The target is a Streptomyces killer toxin-like beta/gamma crystallin domain-containing protein from Actinomycetes.

Target sequence: MKRTVKRSVLSALTTLGAAISLTLVTSPQAHAIDMVECGPSDFLTVNWHIEYGGSWSTEKSCFANAGEFDMDVMGTEWLDSISTGNNRVQWWGDGRWQPDTPIGKNTVYTFPNHPGGVALDWIRIL

Starting nanobody, numbered sequentially along the chain: QWQLVESGGGLVQAGGSLRLSCTASGFTISFKFMGWYRQTAGNEREWVAFINPEGRTVYADSVKGRFTISRDNAKNTVYLQMNSLKPEDTAVYYCATRSFSSSRRGAYWGQGTPVTVSS

Backbone model:
Amino acid sequence: MKRTVKRSVLSALTTLGAAISLTLVTSPQAHAIDMVECGPSDFLTVNWHIEYGGSWSTEKSCFANAGEFDMDVMGTEWLDSISTGNNRVQWWGDGRWQPDTPIGKNTVYTFPNHPGGVALDWIRIL
Amino acid sequence: QWQLVESGGGLVQAGGSLRLSCTASGFTISFKFMGWYRQTAGNEREWVAFINPEGRTVYADSVKGRFTISRDNAKNTVYLQMNSLKPEDTAVYYCATRSFSSSRRGAYWGQGTPVTVSS
């Protein structure tokens, strides 16, 4: 989620606000990682798939801005490839952030020894 | 605050149809993965259907060909059309999604809408 520190907090709440300025809600937010429409090559592109029992959904998801995005959609999530675009990238799987040296910009990172993908819980743009 | 509210459940005879709705408030379902789940007494919630942001769908084997999940982003609503209902479909049905918060794992659930299919 964007903002663990909110936003969307609404106008009716202003009555307490000596800190009316907390309606800083008016400022454009520099942002946590968010899913965006794929297309531009500058975005992080993640090719992944989700298993639900015996069924599969092949997914392509795109992301912008630094941060960590939770990829858990209550199935079993597998990372198939990463195209970093204008981003430095890690993923969390098997209990660690990897790779130790983040994947650099303008890189397509694949898993030729893991045709079924690798475990995926989180994606990170640094 | 994020809320999901299910509606459309009820009592129906086997072979009948129901359409469930799930309306979100506090967030838009655009760019969200949305799911339907069901729970019978004494059991864990069982996944039923899934829809991704672009409308791709996946179904549990037990409902394939009978149930259809769909989304209407303009109404901030996800639907489950349930056809050819069987008594085994009797359950409380929940819709769910996940927070994008980097610190959170888990789903947001609605309150549930009960469905009873009589034989």

All structures and outcomes described here are computed predictions, and none has been measured experimentally.

## Candidate 1: F33S

F33S is predicted to weaken binding. In the starting design, Phe33 of CDR1 rests against the target's Met35, Trp48, Glu59 and Val73. The variant cannot be placed reliably, but a small, polar serine probably leaves this largely hydrophobic patch unfilled. The starting design remains the incumbent.

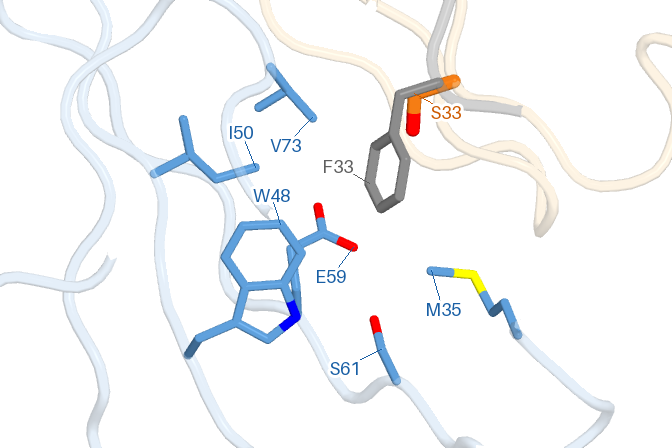
F33S overlaid on the earlier pose, with the old side chain gray, the new one orange and target residues, including Met35, Trp48 and Val73, blue. Dashes in these pictures mark polar contacts in a single prediction; a bond that most other predictions lack is treated as absent in the text.

## Candidate 2: S101N

The CDR3 substitution S101N leaves predicted binding about the same. Neither side chain engages the target consistently, and Ser101 stays.

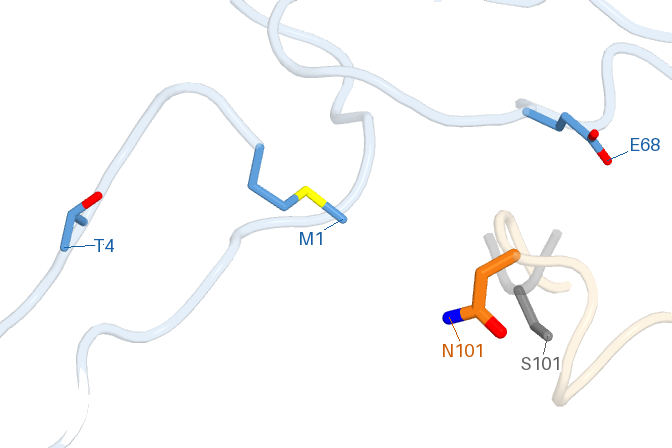
S101N with target residues Met1, Thr4 and Glu68.

## Candidate 3: R98H

R98H comes out behind in the prediction and is dropped. Arg98 in CDR3 forms a salt bridge with target Asp70, hydrogen-bonds to the backbone of Asp72 and lies along Asp72, Val73 and Met74. The variant's pose is uncertain, but histidine, shorter and mostly neutral, plausibly lacks the reach and charge for this acidic site.

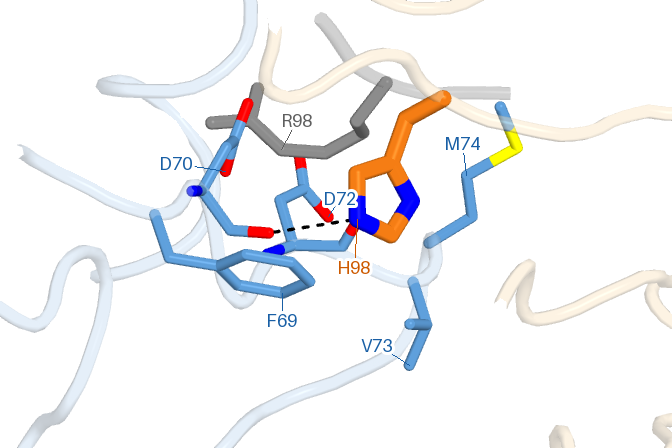
R98H with target residues Asp70, Asp72, Val73 and Met74.

## Candidate 4: A107Y

With A107Y, the nanobody is expected to be a weaker binder. Ala107 in CDR3 sits against target Met74, as do the binder's Tyr37, Ala96 and Trp109. Tyrosine may overcrowd this cluster, although there is no dependable pose to confirm it. The incumbent is unchanged.

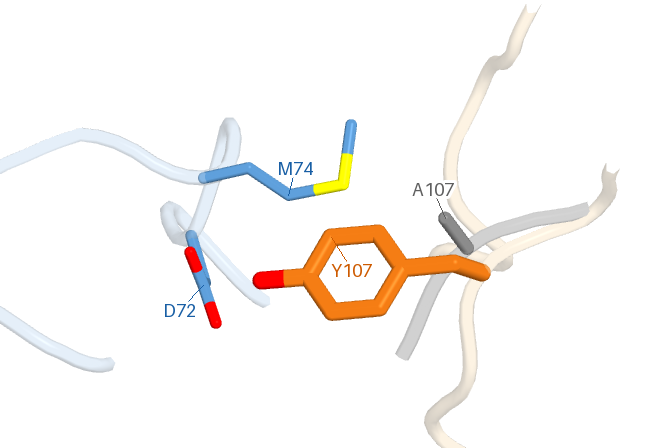
A107Y overlaid on the earlier pose, with target Asp72 and Met74.

## Candidate 5: F50M

F50M is predicted to strengthen binding. Phe50 in CDR2 meets the target's Ile50, Tyr52 and Val73, whereas methionine retains only Tyr52. The contacts alone do not explain the gain, though a flexible hydrophobic chain may be easier to accommodate than a rigid ring. This candidate becomes the incumbent.

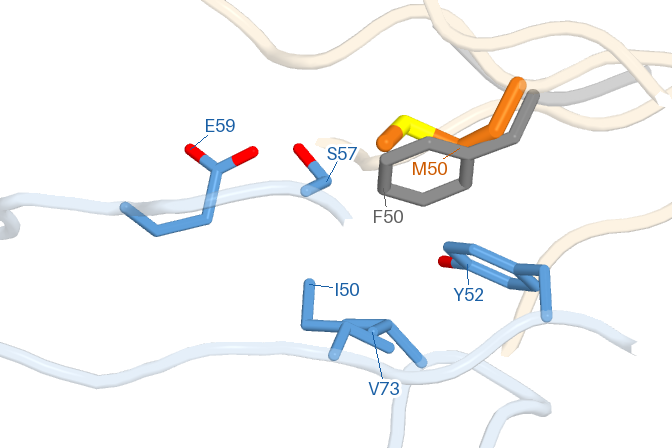
F50M with target residues Ile50, Tyr52 and Val73.

## Candidate 6: R56Q

The R56Q candidate falls far behind in the prediction and is discarded. Arg56 in CDR2 only grazes target Ser57, Thr58 and Glu59 in the incumbent, and the variant has no reliable placement. Such light contact hardly accounts for the loss, but removing a positive charge near Glu59 may contribute.

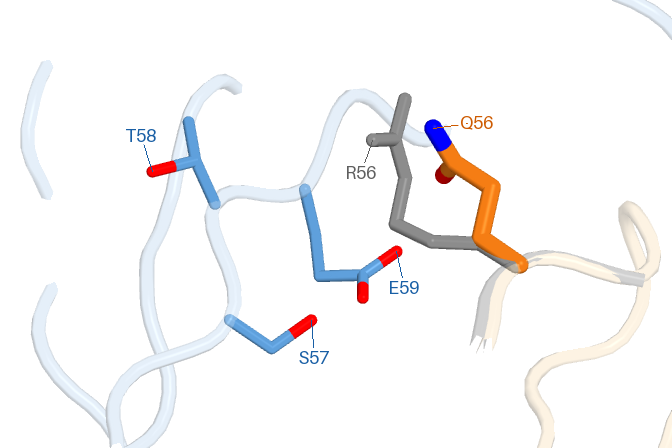
R56Q overlaid on the earlier pose, with target Ser57, Thr58 and Glu59.

## Candidate 7: F31Y

F31Y is predicted to weaken binding greatly. Phe31 in CDR1 brushes target Met35 and Val36, while the variant cannot be positioned with confidence. An added hydroxyl may be costly beside these nonpolar side chains, though the size of the effect is unexplained. Phe31 stays.

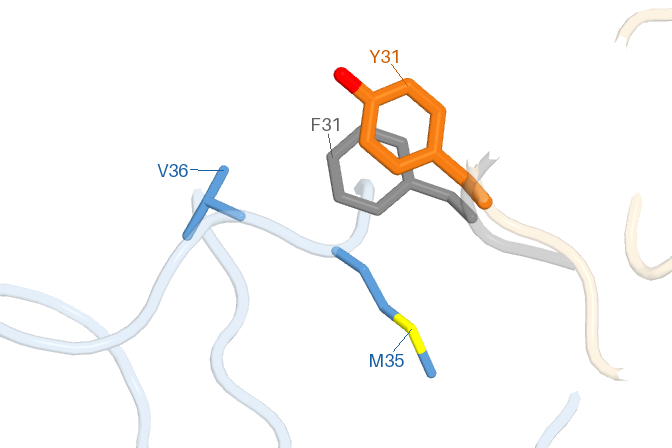
F31Y overlaid on the earlier pose, with target Met35 and Val36.

## Candidate 8: M50F and R56N

Combining M50F and R56N in CDR2 is expected to give a much weaker binder. In the incumbent, Met50 contacts target Tyr52 and Arg56 skims target residues 57 to 59; the variant's arrangement is uncertain. M50F undoes an earlier gain and R56N again removes the positive charge, so both may contribute. Neither is kept.

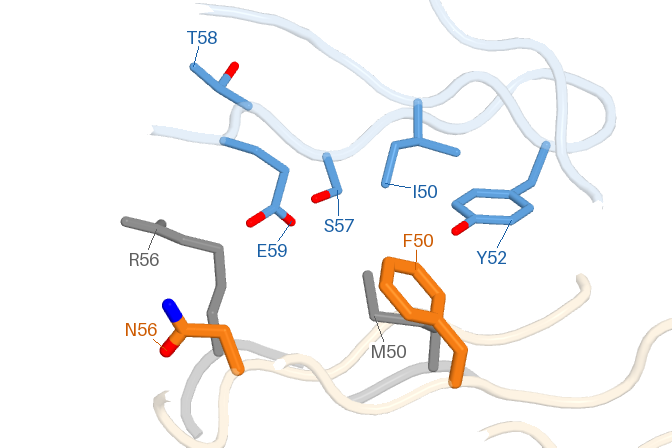
M50F and R56N with target residues Ile50, Tyr52, Ser57, Thr58 and Glu59.

## Candidate 9: Y59V

Y59V comes out roughly level in the prediction. Tyr59 in CDR2 hydrogen-bonds through its backbone to target Ser55, which valine only lightly touches. The aromatic ring appears to add little, but the incumbent retains it.

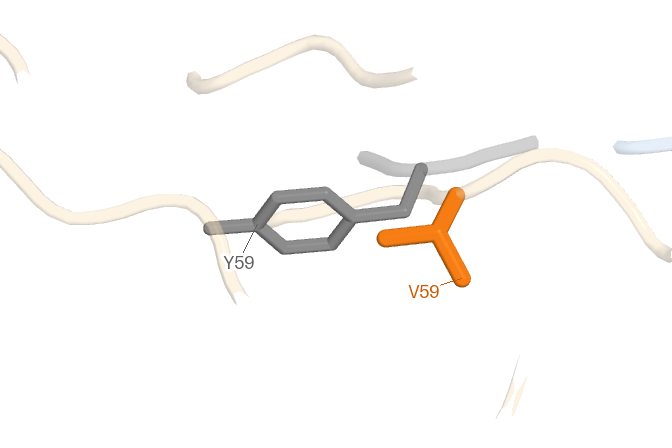
Y59V, with no target residue close enough to be drawn.

## Candidate 10: R105V

Predicted binding changes little with R105V. Arg105 in CDR3 lies against target Trp122, whereas valine finds no lasting partner. That contact therefore seems dispensable, although the substitution is not adopted.

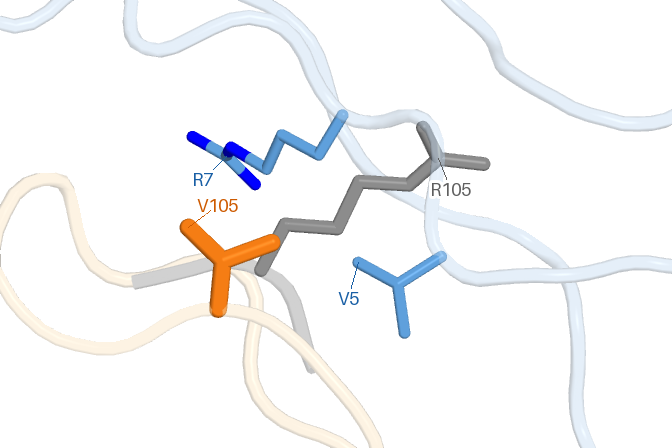
R105V, with the old binder overlaid on the new pose and target Val5 and Arg7 drawn.

## Candidate 11: R104D

R104D makes no appreciable difference to the prediction. Neither residue at this CDR3 position holds a contact with the target, which may explain why even a charge reversal is tolerated. Arg104 remains.

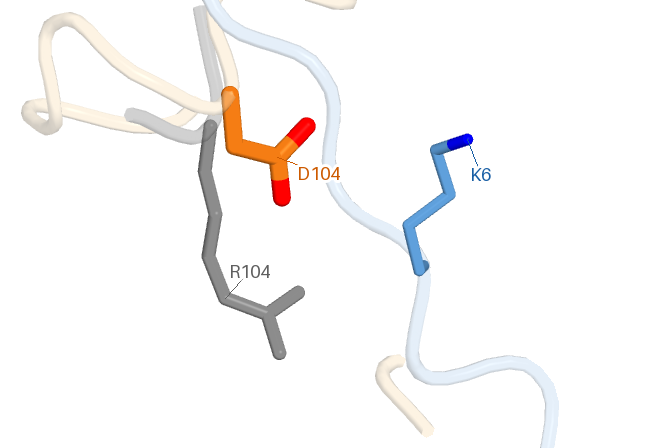
R104D with target residue Lys6.

## Candidate 12: S30R and A107T

Together, S30R and A107T come out ahead in the prediction. Ser30 in CDR1 has no stable partner, but the longer, positive arginine forms a salt bridge with target Glu37. In CDR3, threonine grazes target Met74 much as alanine does. The salt bridge is a plausible explanation, yet neither substitution is tested alone. Both enter the incumbent.

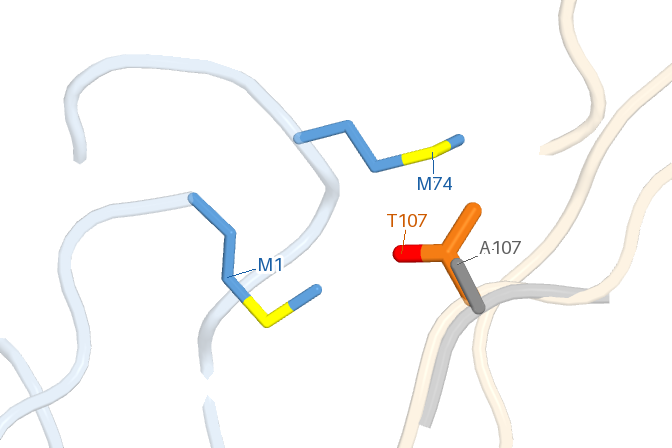
A107T, with the old binder overlaid on the new pose and target Met1 and Met74 drawn.

## Candidate 13: S99G

The S99G candidate is expected to be a much stronger binder. Ser99 in CDR3 makes no persistent contact, and glycine only just reaches target Asp70, too little to explain the gain. Glycine permits unusual backbone angles, which may help the neighbouring Arg98 and Phe100 settle against the target. S99G is carried forward.

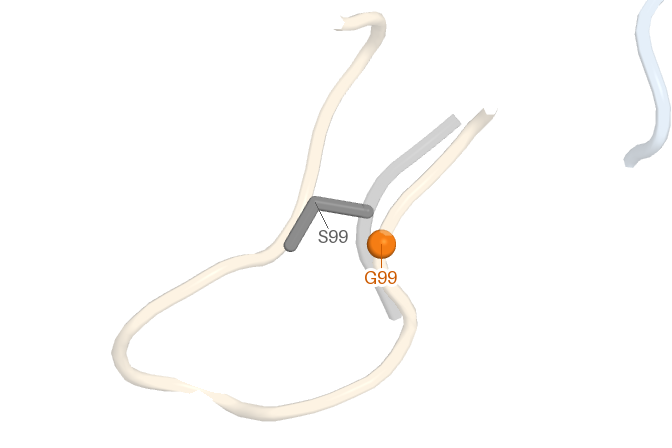
S99G, with no target residue near enough to be shown.

## Candidate 14: R105K

R105K is predicted neither to strengthen nor to weaken binding appreciably. Lysine, also long and positive, preserves the CDR3 contact with target Trp122. As with valine, the position appears tolerant, and the incumbent stands.

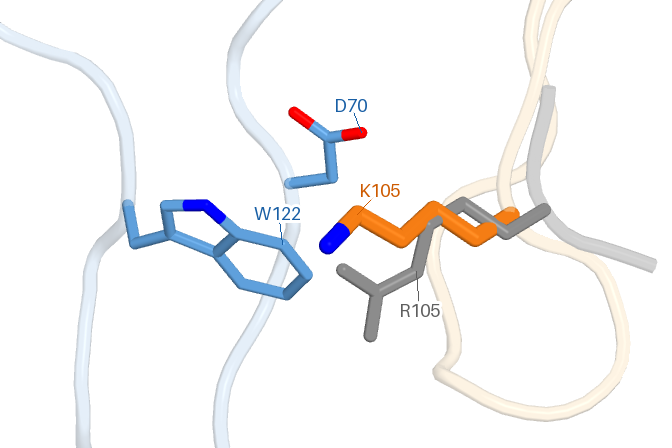
R105K with target residues Asp70 and Trp122.

## Candidate 15: T28N and F31Y

The CDR1 pair T28N and F31Y is predicted to weaken binding and is set aside. Position 28 has no regular contact before or after. Phe31 now rests on target Met35, Val36 and Glu37, and tyrosine loses the Glu37 contact. The binder's Glu54 also exchanges one like-charged target neighbour, Glu37, for another, Glu59. The earlier result for F31Y alone makes it the likelier cause, without excluding T28N.

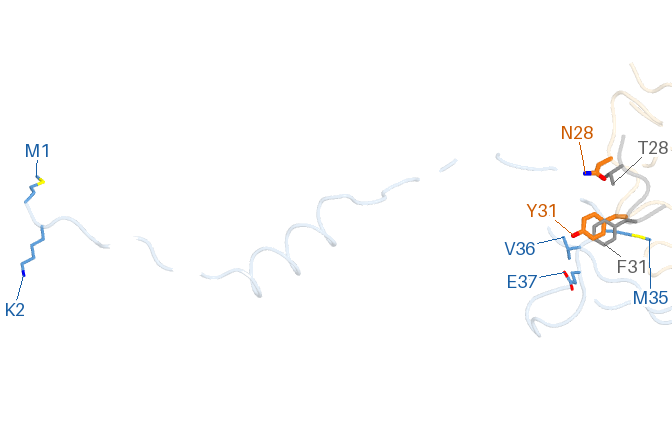
T28N and F31Y with target residues Met1, Lys2, Met35, Val36 and Glu37.

## Candidate 16: R30S and R98Y

R30S with R98Y comes out far behind in the prediction. In CDR1, Ser30 loses the salt bridge to target Glu37. In CDR3, Tyr98 keeps only target Val73, giving up the salt bridges to Asp70 and Asp72, the backbone hydrogen bond and the Met74 contact.

The binder also shifts. Its Lys32 pairs with target Asp34, its Phe33 gains Met35 but loses Ile50, its Trp47 replaces Tyr37 against Met74, and its Met50 leaves Tyr52. Lost charge complementarity probably outweighs the new contacts, though the two substitutions cannot be separated. Both arginines stay.

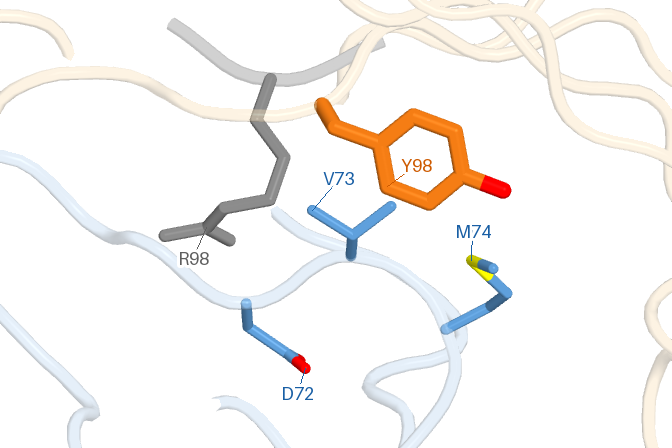
R98Y, with the old binder overlaid on the new pose and target Asp72, Val73 and Met74 drawn.

## Candidate 17: V58A

V58A is expected to yield a weaker binder. Val58 in CDR2 covers target Tyr52, Ser55 and Ser57, while alanine reaches only Tyr52. Framework Lys64 also loses its hydrogen bond to target Ser55, and binder Arg98 its contact with Val73. These losses apparently outweigh any relief from separating binder Glu54 and target Glu37. Val58 is retained.

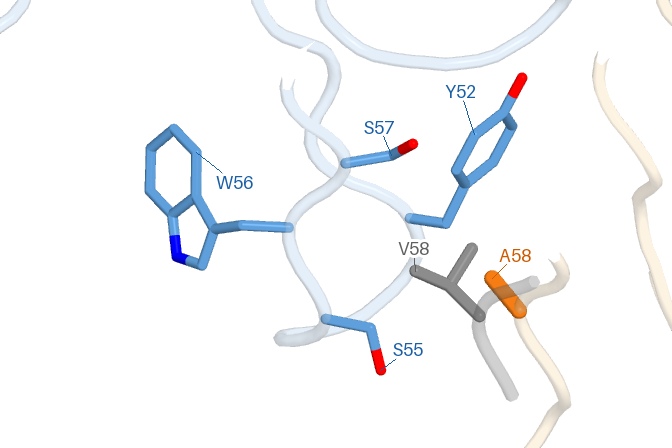
V58A with target residues Tyr52, Ser55, Trp56 and Ser57.

## The final design

The best design overall is candidate 13, which carries S30R, F50M, S99G and A107T. Its interface is modelled with confidence, and it comes out far ahead of the start in the prediction.

Final sequence: QWQLVESGGGLVQAGGSLRLSCTASGFTIRFKFMGWYRQTAGNEREWVAMINPEGRTVYADSVKGRFTISRDNAKNTVYLQMNSLKPEDTAVYYCATRGFSSSRRGTYWGQGTPVTVSS

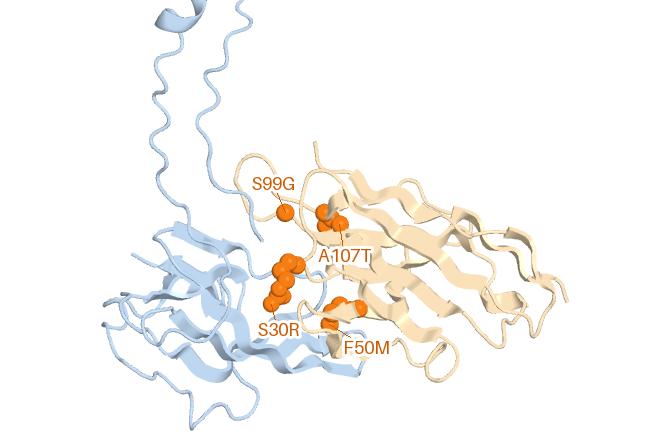
The final complex, with the target pale blue, the binder pale orange and side chains that differ from the start as orange spheres.

## What the target wants from a binder

The predictions favor long, positive side chains facing the target's acidic residues. Binder Arg98 pairs with Asp70 and Asp72, and Arg56 lies along Ser57 and hydrogen-bonds to the Thr58 backbone, next to Glu59. Arg30 reaches target Glu37, although its contribution is never isolated.

They also favor hydrophobic side chains of suitable size: binder Phe33 against Trp48, Ile50 and Val73, Phe31 against Met35 and Val36, and Met50 and Val58 joining Trp47 against Tyr52. Around target Met74, binder Tyr37 and Ala96 are best accompanied by a small residue at 107. Glycine is strongly preferred to serine at 99, perhaps for its backbone freedom, while binder positions 59, 101, 104 and 105 tolerate the substitutions tried.

The changes to avoid, according to the predictions, are shrinking the binder's Phe33 or Val58, adding a hydroxyl to Phe31, placing a bulky ring at 50 or 107, and giving up the arginine at 56 or 98.